The binder covered a surface of excinuclease ABC subunit C from Algoriphagus where an exposed strand lay alongside two helices and the end of the chain. Hydrophobic side chains, backbone groups and charged residues all lay within its reach.

Target sequence: MPCYFYILYSTKLDKFYVGHTCEDLGERVRKHLTNHQGFTSKAKDWELVYFEEYNDKKEAFSRERQVKSWKSKKRIKELIESKS

The starting design, a nanobody of 125 residues: QVQLVESGGGLVQAGGSLRLACIASGRTSDLLIMAWFRQAPGKEREFVAAINWILGTTYYGESVKGRFTISRDNAKNTVYLQMNRLKPEDTAVYFCAAMPAWLYRLEKPESYNFWGQGTQVTVSS

Predicted structure:
Amino acid sequence: MPCYFYILYSTKLDKFYVGHTCEDLGERVRKHLTNHQGFTSKAKDWELVYFEEYNDKKEAFSRERQVKSWKSKKRIKELIESKS
Amino acid sequence: QVQLVESGGGLVQAGGSLRLACIASGRTSDLLIMAWFRQAPGKEREFVAAINWILGTTYYGESVKGRFTISRDNAKNTVYLQMNRLKPEDTAVYFCAAMPAWLYRLEKPESYNFWGQGTQVTVSS
């Protein structure tokens, strides 16, 4: 089963959320939209804007840590734009 | 690296229905948004509808809302556009489009990286 690194964006908050999962990506994002706790519970308009598929959890987790370490909206936008 | 092929266009009477299909092939595992645009002669491409490939969320242009339905069949790598209550004003070449990441507005053609060749829809009175 593939693993994913993914990015959500909330227009309301003007913030990105970065995560990984080895579950179905659609189901994981649905949980964020119905979540009553944690960072993503602060808005209901989260959109999936980017993802990368990986063969194992270690790679997806490593990618999440890398992108979180940027602490930079600008670099996250550049990453999303570069996929095209 | 991604190819999109539309089908299902043709001639139909006003008030009628038509179903378009767009089959994606190649490196499709990265696709996030698929959309339909249309272009009448002498006009710019107009946004019709979009669907998030992962979530199934749908978006519609105002001129087609309530009449057109976008849907997907992930097993067949296919997106459909069901067009009901067709009007002569719906006459256009319909294009399938796709993008692997969503940074810019869905309704702008510039946001999309991959395009099909188009299929003609003609609605007569």

Numbering runs sequentially along each chain and follows no antibody scheme. All structures and binding outcomes here were predicted by modelling, not measured.

## Round 1: Ile54Pro

The binder's Ile54, in CDR2, rested against the target's Leu25, Leu48 and Phe51. With Ile54Pro, predicted affinity stayed about where it was. Proline's ring reached the same hydrophobic patch, although the binder's Leu55 lost touch with the target's Gly26. The starting design was retained.

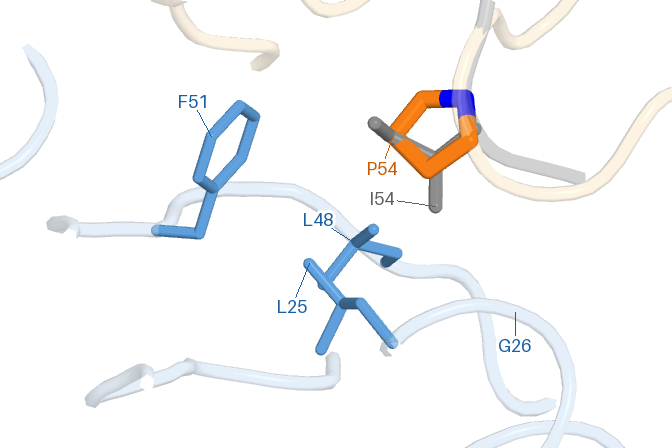
Ile54Pro beside the target's Leu25, Gly26, Leu48 and Phe51, with the old side chain gray, the new one orange and target residues blue. Here and below, any dashes link polar atoms that lie close in one sampled model; the text counts only contacts that most of the models share.

## Round 2: Leu55Thr + Pro100Leu + Tyr104Ser

Leu55 in CDR2 touched the target's Gly26 and Val29. In CDR3, Pro100 met the target's Lys83 with a backbone hydrogen bond, and Tyr104 hydrogen-bonded to its Glu81. Together, the replacements pushed predicted binding upward.

Thr55 lay against Val29 and Leu48, Leu100 kept contact with Lys83 without the hydrogen bond, and Ser104 made no lasting contact. The lost bonds were apparently dispensable, though no single replacement could be credited. All three were carried forward.

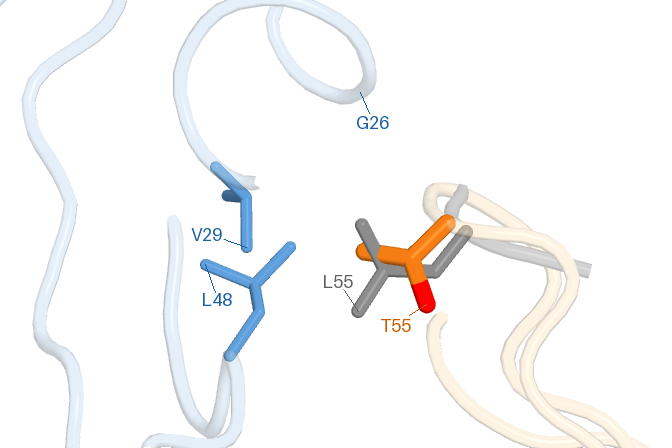
Leu55Thr with the target's Gly26, Val29 and Leu48.

## Round 3: Ile54Leu + Leu100Met

Ile54 touched the target's Leu25, Leu48 and Phe51, and Leu100 its Lys83. This pair amounted to a downgrade in predicted binding and was dropped. Met100 still met Lys83, but Leu54 no longer reached Leu25. Poorer coverage of the patch may have mattered, though methionine could have shared the cost.

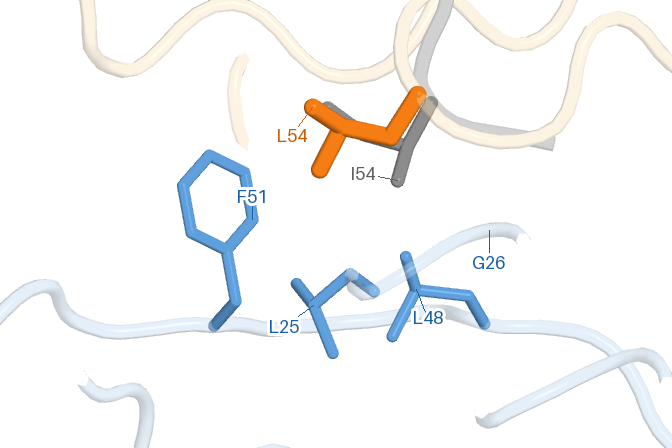
Ile54Leu with the target's Leu25, Gly26, Leu48 and Phe51.

## Round 4: Leu32Phe + Asn113Arg

Leu32 in CDR1 sat against Leu48, Val49 and Phe51 of the target strand, while Asn113 in CDR3 touched the target's Ser84. The variant's modelled hold was far weaker, and it was discarded. No reliable bound arrangement emerged. Phenylalanine may have fitted the strand poorly, or arginine may have been unwelcome near the target's positive Lys83.

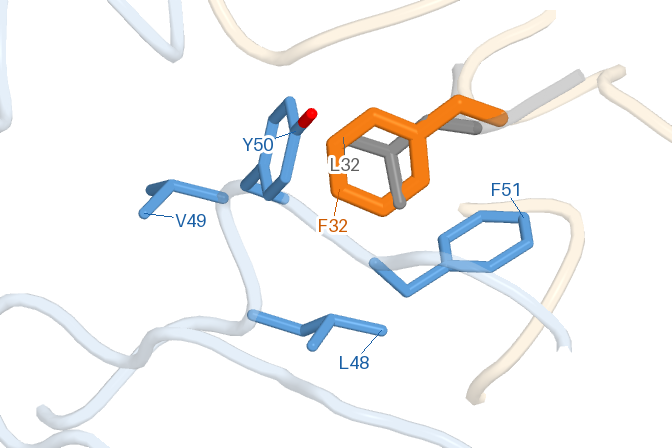
Leu32Phe with the target's Leu48, Val49, Tyr50 and Phe51.

## Round 5: Ile54Pro

Ile54 still contacted the target's Leu25, Leu48 and Phe51, now in a binder carrying the round 2 replacements. In this Ile54Pro variant, predicted recognition was better, and proline was kept.

Pro54 preserved those contacts and added a backbone hydrogen bond with the target's Gly26. Proline restricts backbone motion and may have settled the loop. Its neutral showing in round 1 suggested a dependence on context, perhaps on the adjacent Thr55.

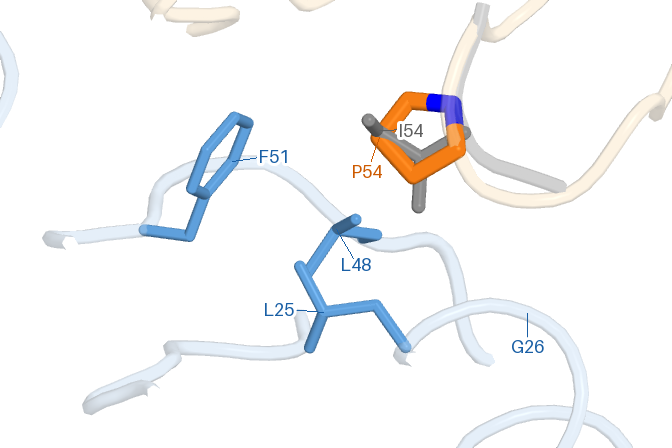
Ile54Pro with the target's Leu25, Gly26, Leu48 and Phe51.

## Round 6: Leu32Phe + Thr55Ile + Thr57Ser

Leu32 lay on the target strand, Thr55 met the target's Val29 and Leu48, and Thr57 in CDR2 grazed its Glu47. With these replacements, predicted affinity fell sharply, and none was kept. The binder could not be placed with confidence. Phe32, shared with round 4, was a suspect, but it had not been tested alone.

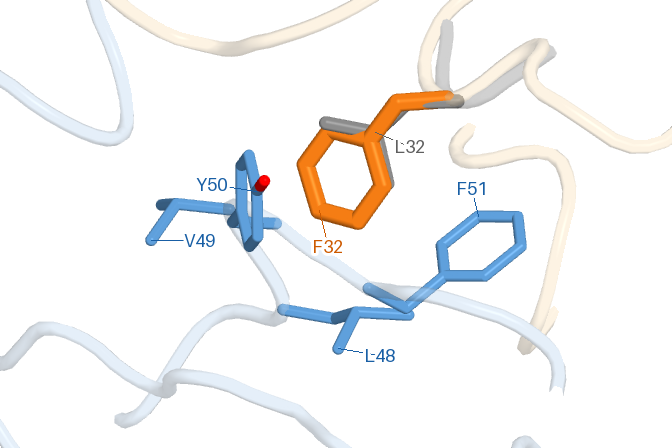
Leu32Phe, overlaid on the earlier design's pose, with the target's Leu48, Val49, Tyr50 and Phe51.

## Round 7: Ser29Tyr + Leu32Trp + Leu103Phe

Ser29 in CDR1 brushed the target's Phe51 and Glu53, Leu32 contacted the strand, and Leu103 in CDR3 lay along the target's Lys77, Ile80 and Glu81. The combination drove predicted binding steeply downward and was dropped. No dependable complex was modelled. Each replacement added an aromatic ring, so crowding was plausible, though its location remained unknown.

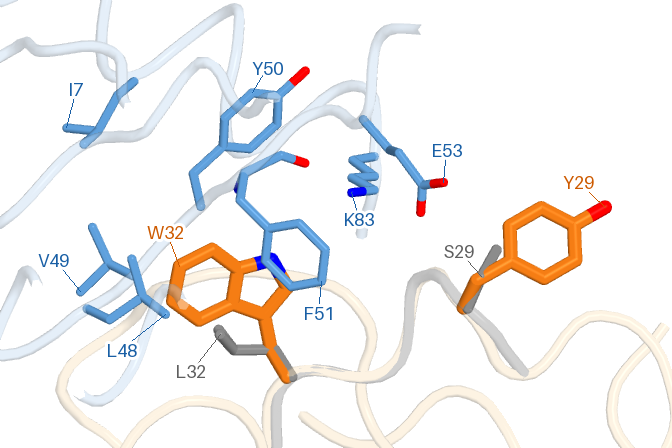
Leu32Trp and Ser29Tyr, overlaid on the earlier design's pose, with target residues including Leu48, Val49, Phe51 and Glu53.

## Round 8: Asp30Ser + Asn113Ser

Asp30 in CDR1 touched the target's Lys83, and Asn113 its Ser84. The pair was roughly neutral for predicted binding and was not adopted. Ser30 only skimmed Phe51 and Lys83, and Ser113 only skimmed Ser84, suggesting that the original polar contacts contributed little.

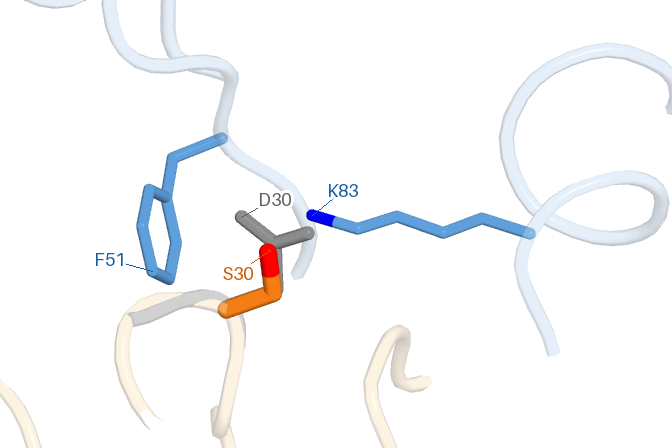
Asp30Ser with the target's Phe51 and Lys83.

## Round 9: Thr57His + Leu100Phe

Thr57 scarcely reached the target's Glu47, while Leu100 leaned on its Lys83. The variant's predicted hold on the target was stronger, and both replacements were carried forward.

His57 hydrogen-bonded to Glu47, and Phe100 spread across Lys83 and Ser84, while the binder's Asn113 lost contact with Ser84. Histidine can donate a hydrogen bond from farther away than threonine, and an aromatic face suits the hydrocarbon stem of lysine. Either or both could have produced the gain.

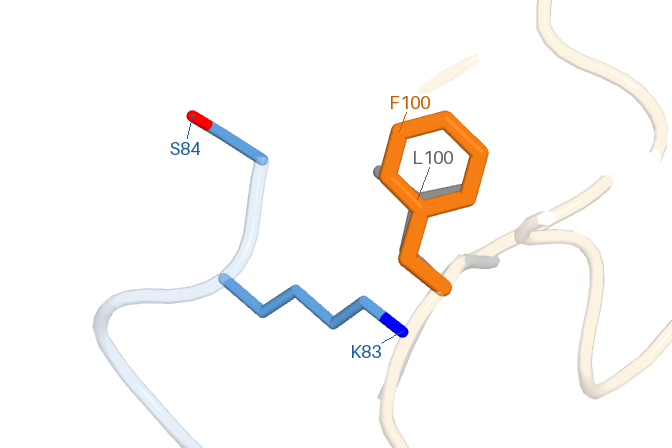
Leu100Phe with the target's Lys83 and Ser84.

## Round 10: Thr55Glu

Thr55 nestled against the target's Val29 and Leu48. In the Thr55Glu variant, predicted recognition was far poorer, and threonine stayed. The model found no convincing placement. A carboxylate is costly to strip of water, and these hydrophobic neighbors probably offered it no compensation.

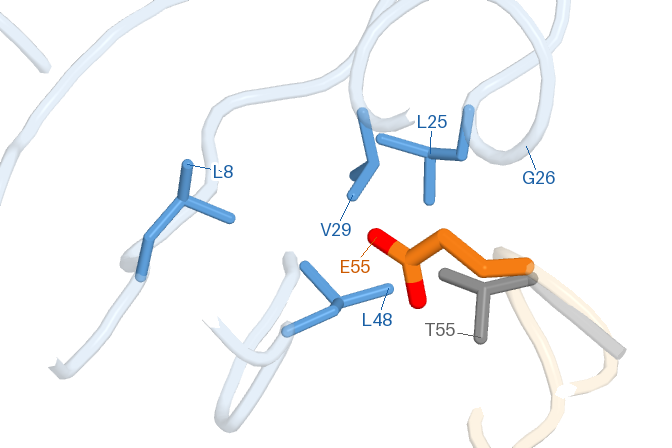
Thr55Glu, overlaid on the earlier design's pose, with target residues including Leu25, Val29 and Leu48.

## Round 11: Leu32Gln

Leu32 covered the target's Leu48, Val49 and Phe51. With Leu32Gln, predicted affinity dropped heavily, so leucine remained. The bound arrangement became uncertain. Glutamine is close to leucine in size but polar, so this isolated replacement suggested that the site needed a hydrophobic partner.

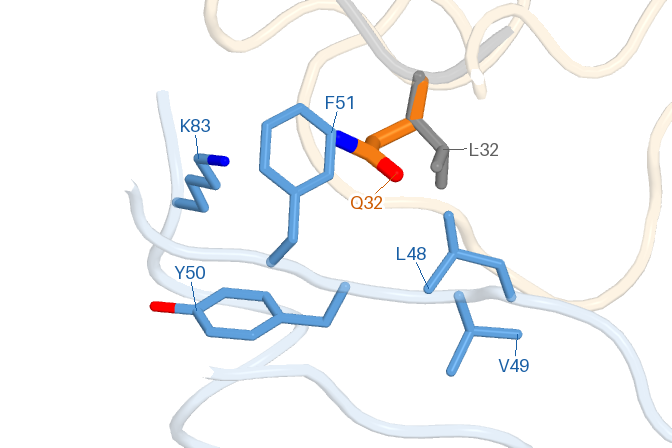
Leu32Gln, overlaid on the earlier design's pose, with target residues including Leu48, Val49 and Phe51.

## Round 12: Leu31Ile + Leu32Phe + Asn52Arg

Leu31 in CDR1 grazed the target's Phe51, Leu32 lay on the strand, and Asn52 in CDR2 hydrogen-bonded to the backbone of the target's Leu48. These replacements sent predicted binding far downward and were discarded. No trustworthy pose was found. Phe32 was again suspect, but a long, charged arginine could also have disrupted the close approach to the strand.

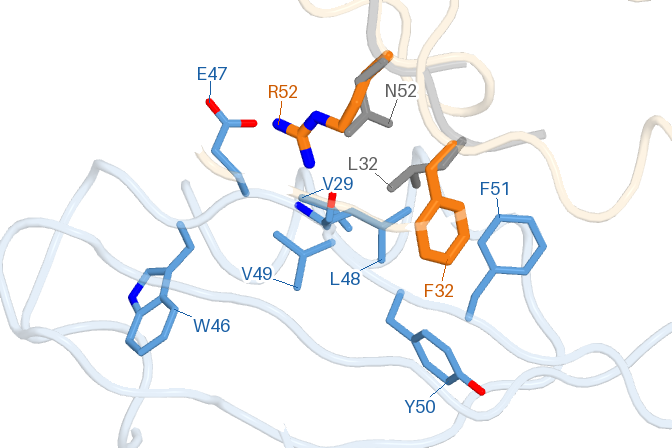
Leu32Phe and Asn52Arg, overlaid on the earlier design's pose, with target residues including Glu47, Leu48, Val49 and Phe51.

## Round 13: Leu32Ile + His57Ser + Phe100Ser

Leu32 met the target's Leu48, Val49 and Phe51, His57 bonded to its Glu47, and Phe100 covered its Lys83 and Ser84. The set was a large downgrade in predicted binding and was not kept.

Ile32 touched Tyr50 in place of Phe51, Ser57 hardly reached Glu47, and Ser100 retained only Lys83. The binder's Leu103 also lost the target's Lys77. The decline may have reflected several of these losses together.

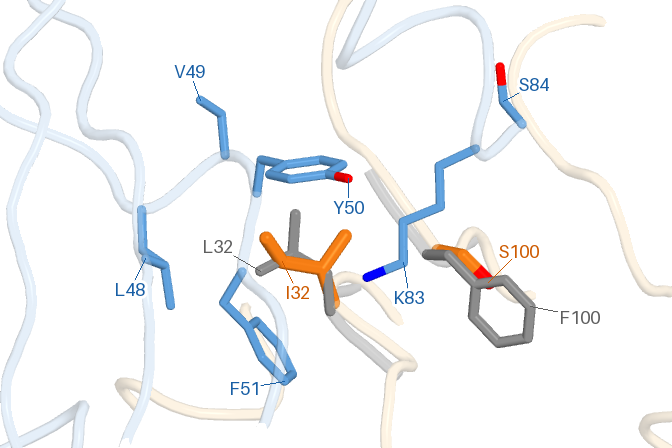
Leu32Ile and Phe100Ser with target residues including Leu48, Tyr50, Phe51, Lys83 and Ser84.

## Round 14: Leu31Pro

Leu31 made only glancing contact with the target's Phe51. In the Leu31Pro variant, the modelled hold was much weaker, and leucine stayed. Pro31 still grazed Phe51, but the binder's Asp30 lost the target's Lys83 and Phe100 lost its Ser84. Those changes hardly explained so large a decline. Proline may have distorted the CDR1 backbone next to Leu32.

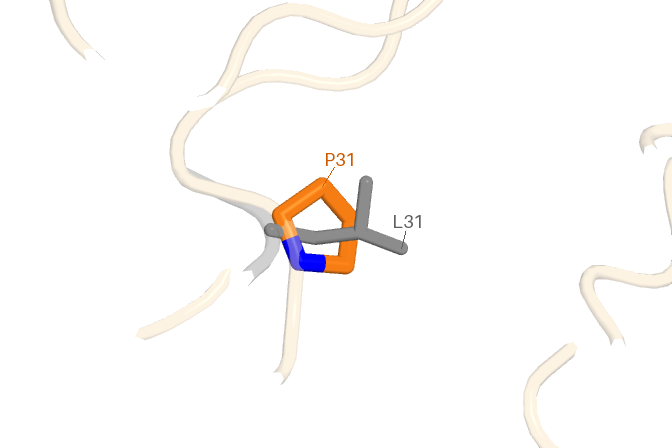
Leu31Pro, with no target residue close enough to be drawn.

## Round 15: Asn52Gln

Asn52 hydrogen-bonded to the backbone of the target's Leu48. In the Asn52Gln variant, predicted recognition was poorer, so asparagine was retained. Gln52 kept the bond and pressed against Leu48, while the binder's Thr55 lost that residue. The extra methylene probably nudged the loop out of its fit.

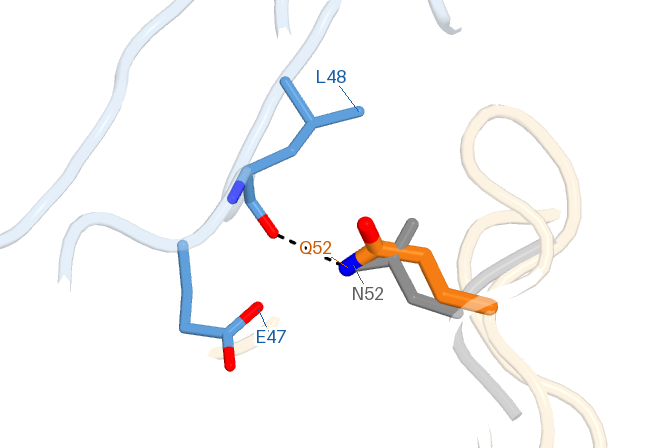
Asn52Gln with the target's Glu47 and Leu48.

## Round 16: Ser29Trp + Asp30Pro + Thr55Ile

Ser29 brushed the target's Phe51 and Glu53, Asp30 touched its Lys83, and Thr55 met its Val29 and Leu48. With these replacements, predicted affinity fell a long way, and all were dropped.

Trp29 only grazed Glu53, Pro30 contacted Phe51, and Ile55 added Leu25 and Gly26 to its partners. In CDR3, however, Phe100 lost the target's Ser84 and Leu103 its Lys77. Broader contact in one loop may have come at another's expense, or proline may have strained CDR1.

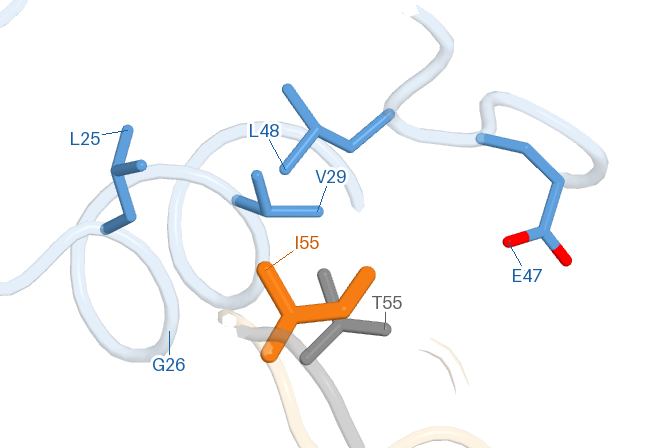
Thr55Ile with the target's Leu25, Gly26, Val29, Glu47 and Leu48.

## Round 17: Arg27Gln

Arg27 in CDR1 hydrogen-bonded to the backbone of the target's Ser84. Arg27Gln left predicted binding essentially unmoved and was not adopted. Gln27 made no persistent contact, and Asn113 took over from Phe100 in touching Ser84. A bond to the exposed end of the chain was probably worth little.

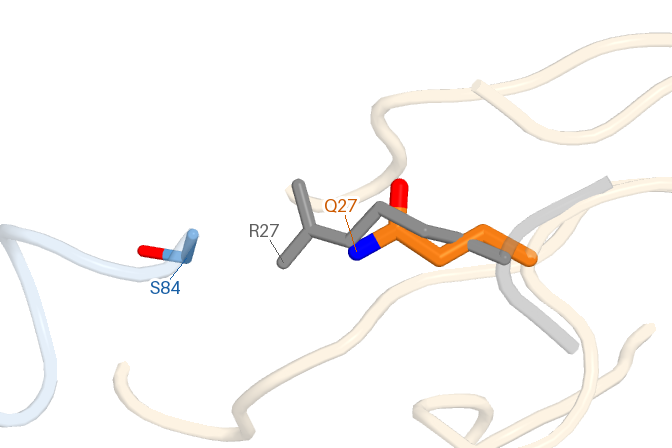
Arg27Gln with the target's Ser84.

## Round 18: Leu31Val

Leu31 lay at the margin of the target's Phe51. Leu31Val was about neutral for predicted binding, and the best design so far stood. Val31 grazed the same residue, and the binder's Ala101 gained contact with the target's Tyr50. Set beside round 14, this suggested that backbone freedom mattered more here than side-chain size.

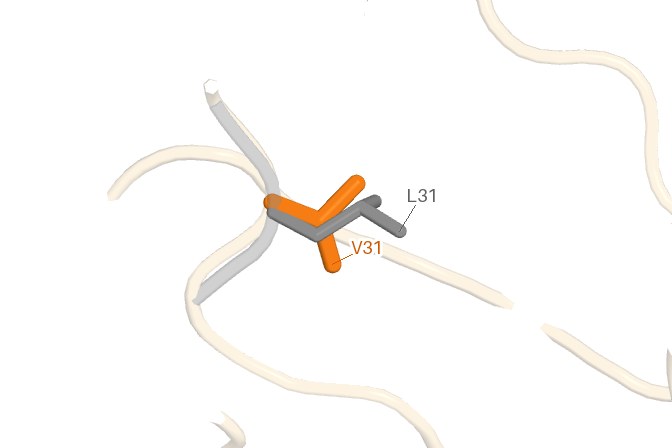
Leu31Val, with no target residue near enough to be shown.

## Round 19: Leu32Ile + Ala101Ile

Leu32 rested on the target strand, and Ala101 in CDR3 sat against the target's Ile80 and Lys83. The variant's predicted hold was far weaker, and it was discarded. The model yielded no credible complex. Ile101 may have overfilled a space suited to a methyl group, although Ile32 had also accompanied the decline in round 13.

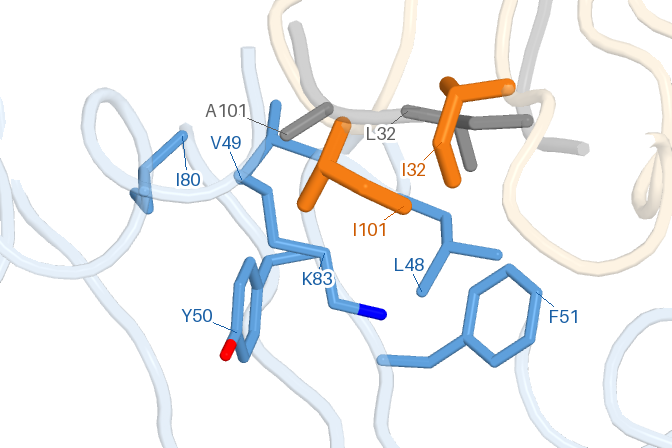
Ala101Ile and Leu32Ile with target residues including Leu48, Val49, Phe51, Ile80 and Lys83.

## What the target asked of a binder

The best design overall came from round 9 and carried Ile54Pro + Leu55Thr + Thr57His + Pro100Phe + Tyr104Ser. Its predicted binding was far better than that of the start, and its interface was modelled with confidence.

Final sequence: QVQLVESGGGLVQAGGSLRLACIASGRTSDLLIMAWFRQAPGKEREFVAAINWPTGHTYYGESVKGRFTISRDNAKNTVYLQMNRLKPEDTAVYFCAAMFAWLSRLEKPESYNFWGQGTQVTVSS

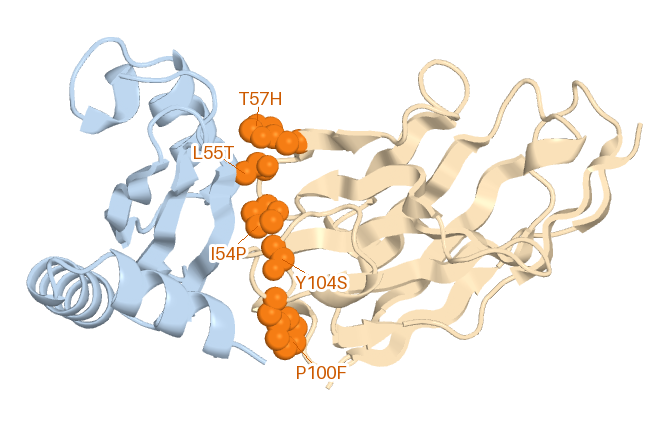
The final complex, with the target pale blue, the binder pale orange and side chains that differ from the start as orange spheres.

The predictions favored close hydrophobic coverage of the target's strand and the adjoining helix. The binder's Leu32 covered Leu48, Val49 and Phe51, and every variant replacing it fared far worse, though only glutamine was tested alone. Pro54 met Leu25, Leu48 and Phe51, although its bond to Gly26 did not reappear in the final model. Small, uncharged Thr55 suited Val29 and Leu48.

The strand also offered polar partners. The binder's Asn52 bonded to the Leu48 backbone, His57 and Tyr59 to Glu47, and Trp102 paired backbone to backbone with Val49. Tyr59 and Trp102 were never varied. Toward the target's C-terminus, the favored design placed aromatic Phe100 over Lys83 and Ser84, small Ala101 against Ile80 and Lys83, and aliphatic Leu103 along Lys77, Ile80 and Glu81. The peripheral polar contacts of binder positions 27, 30, 104 and 113 appeared dispensable.

The predictions argued against replacing Leu32, placing a negative charge at 55, lengthening Asn52 or putting proline at 31. Less certainly, since those replacements came in groups, they also disfavored added bulk at 29, 101 and 103.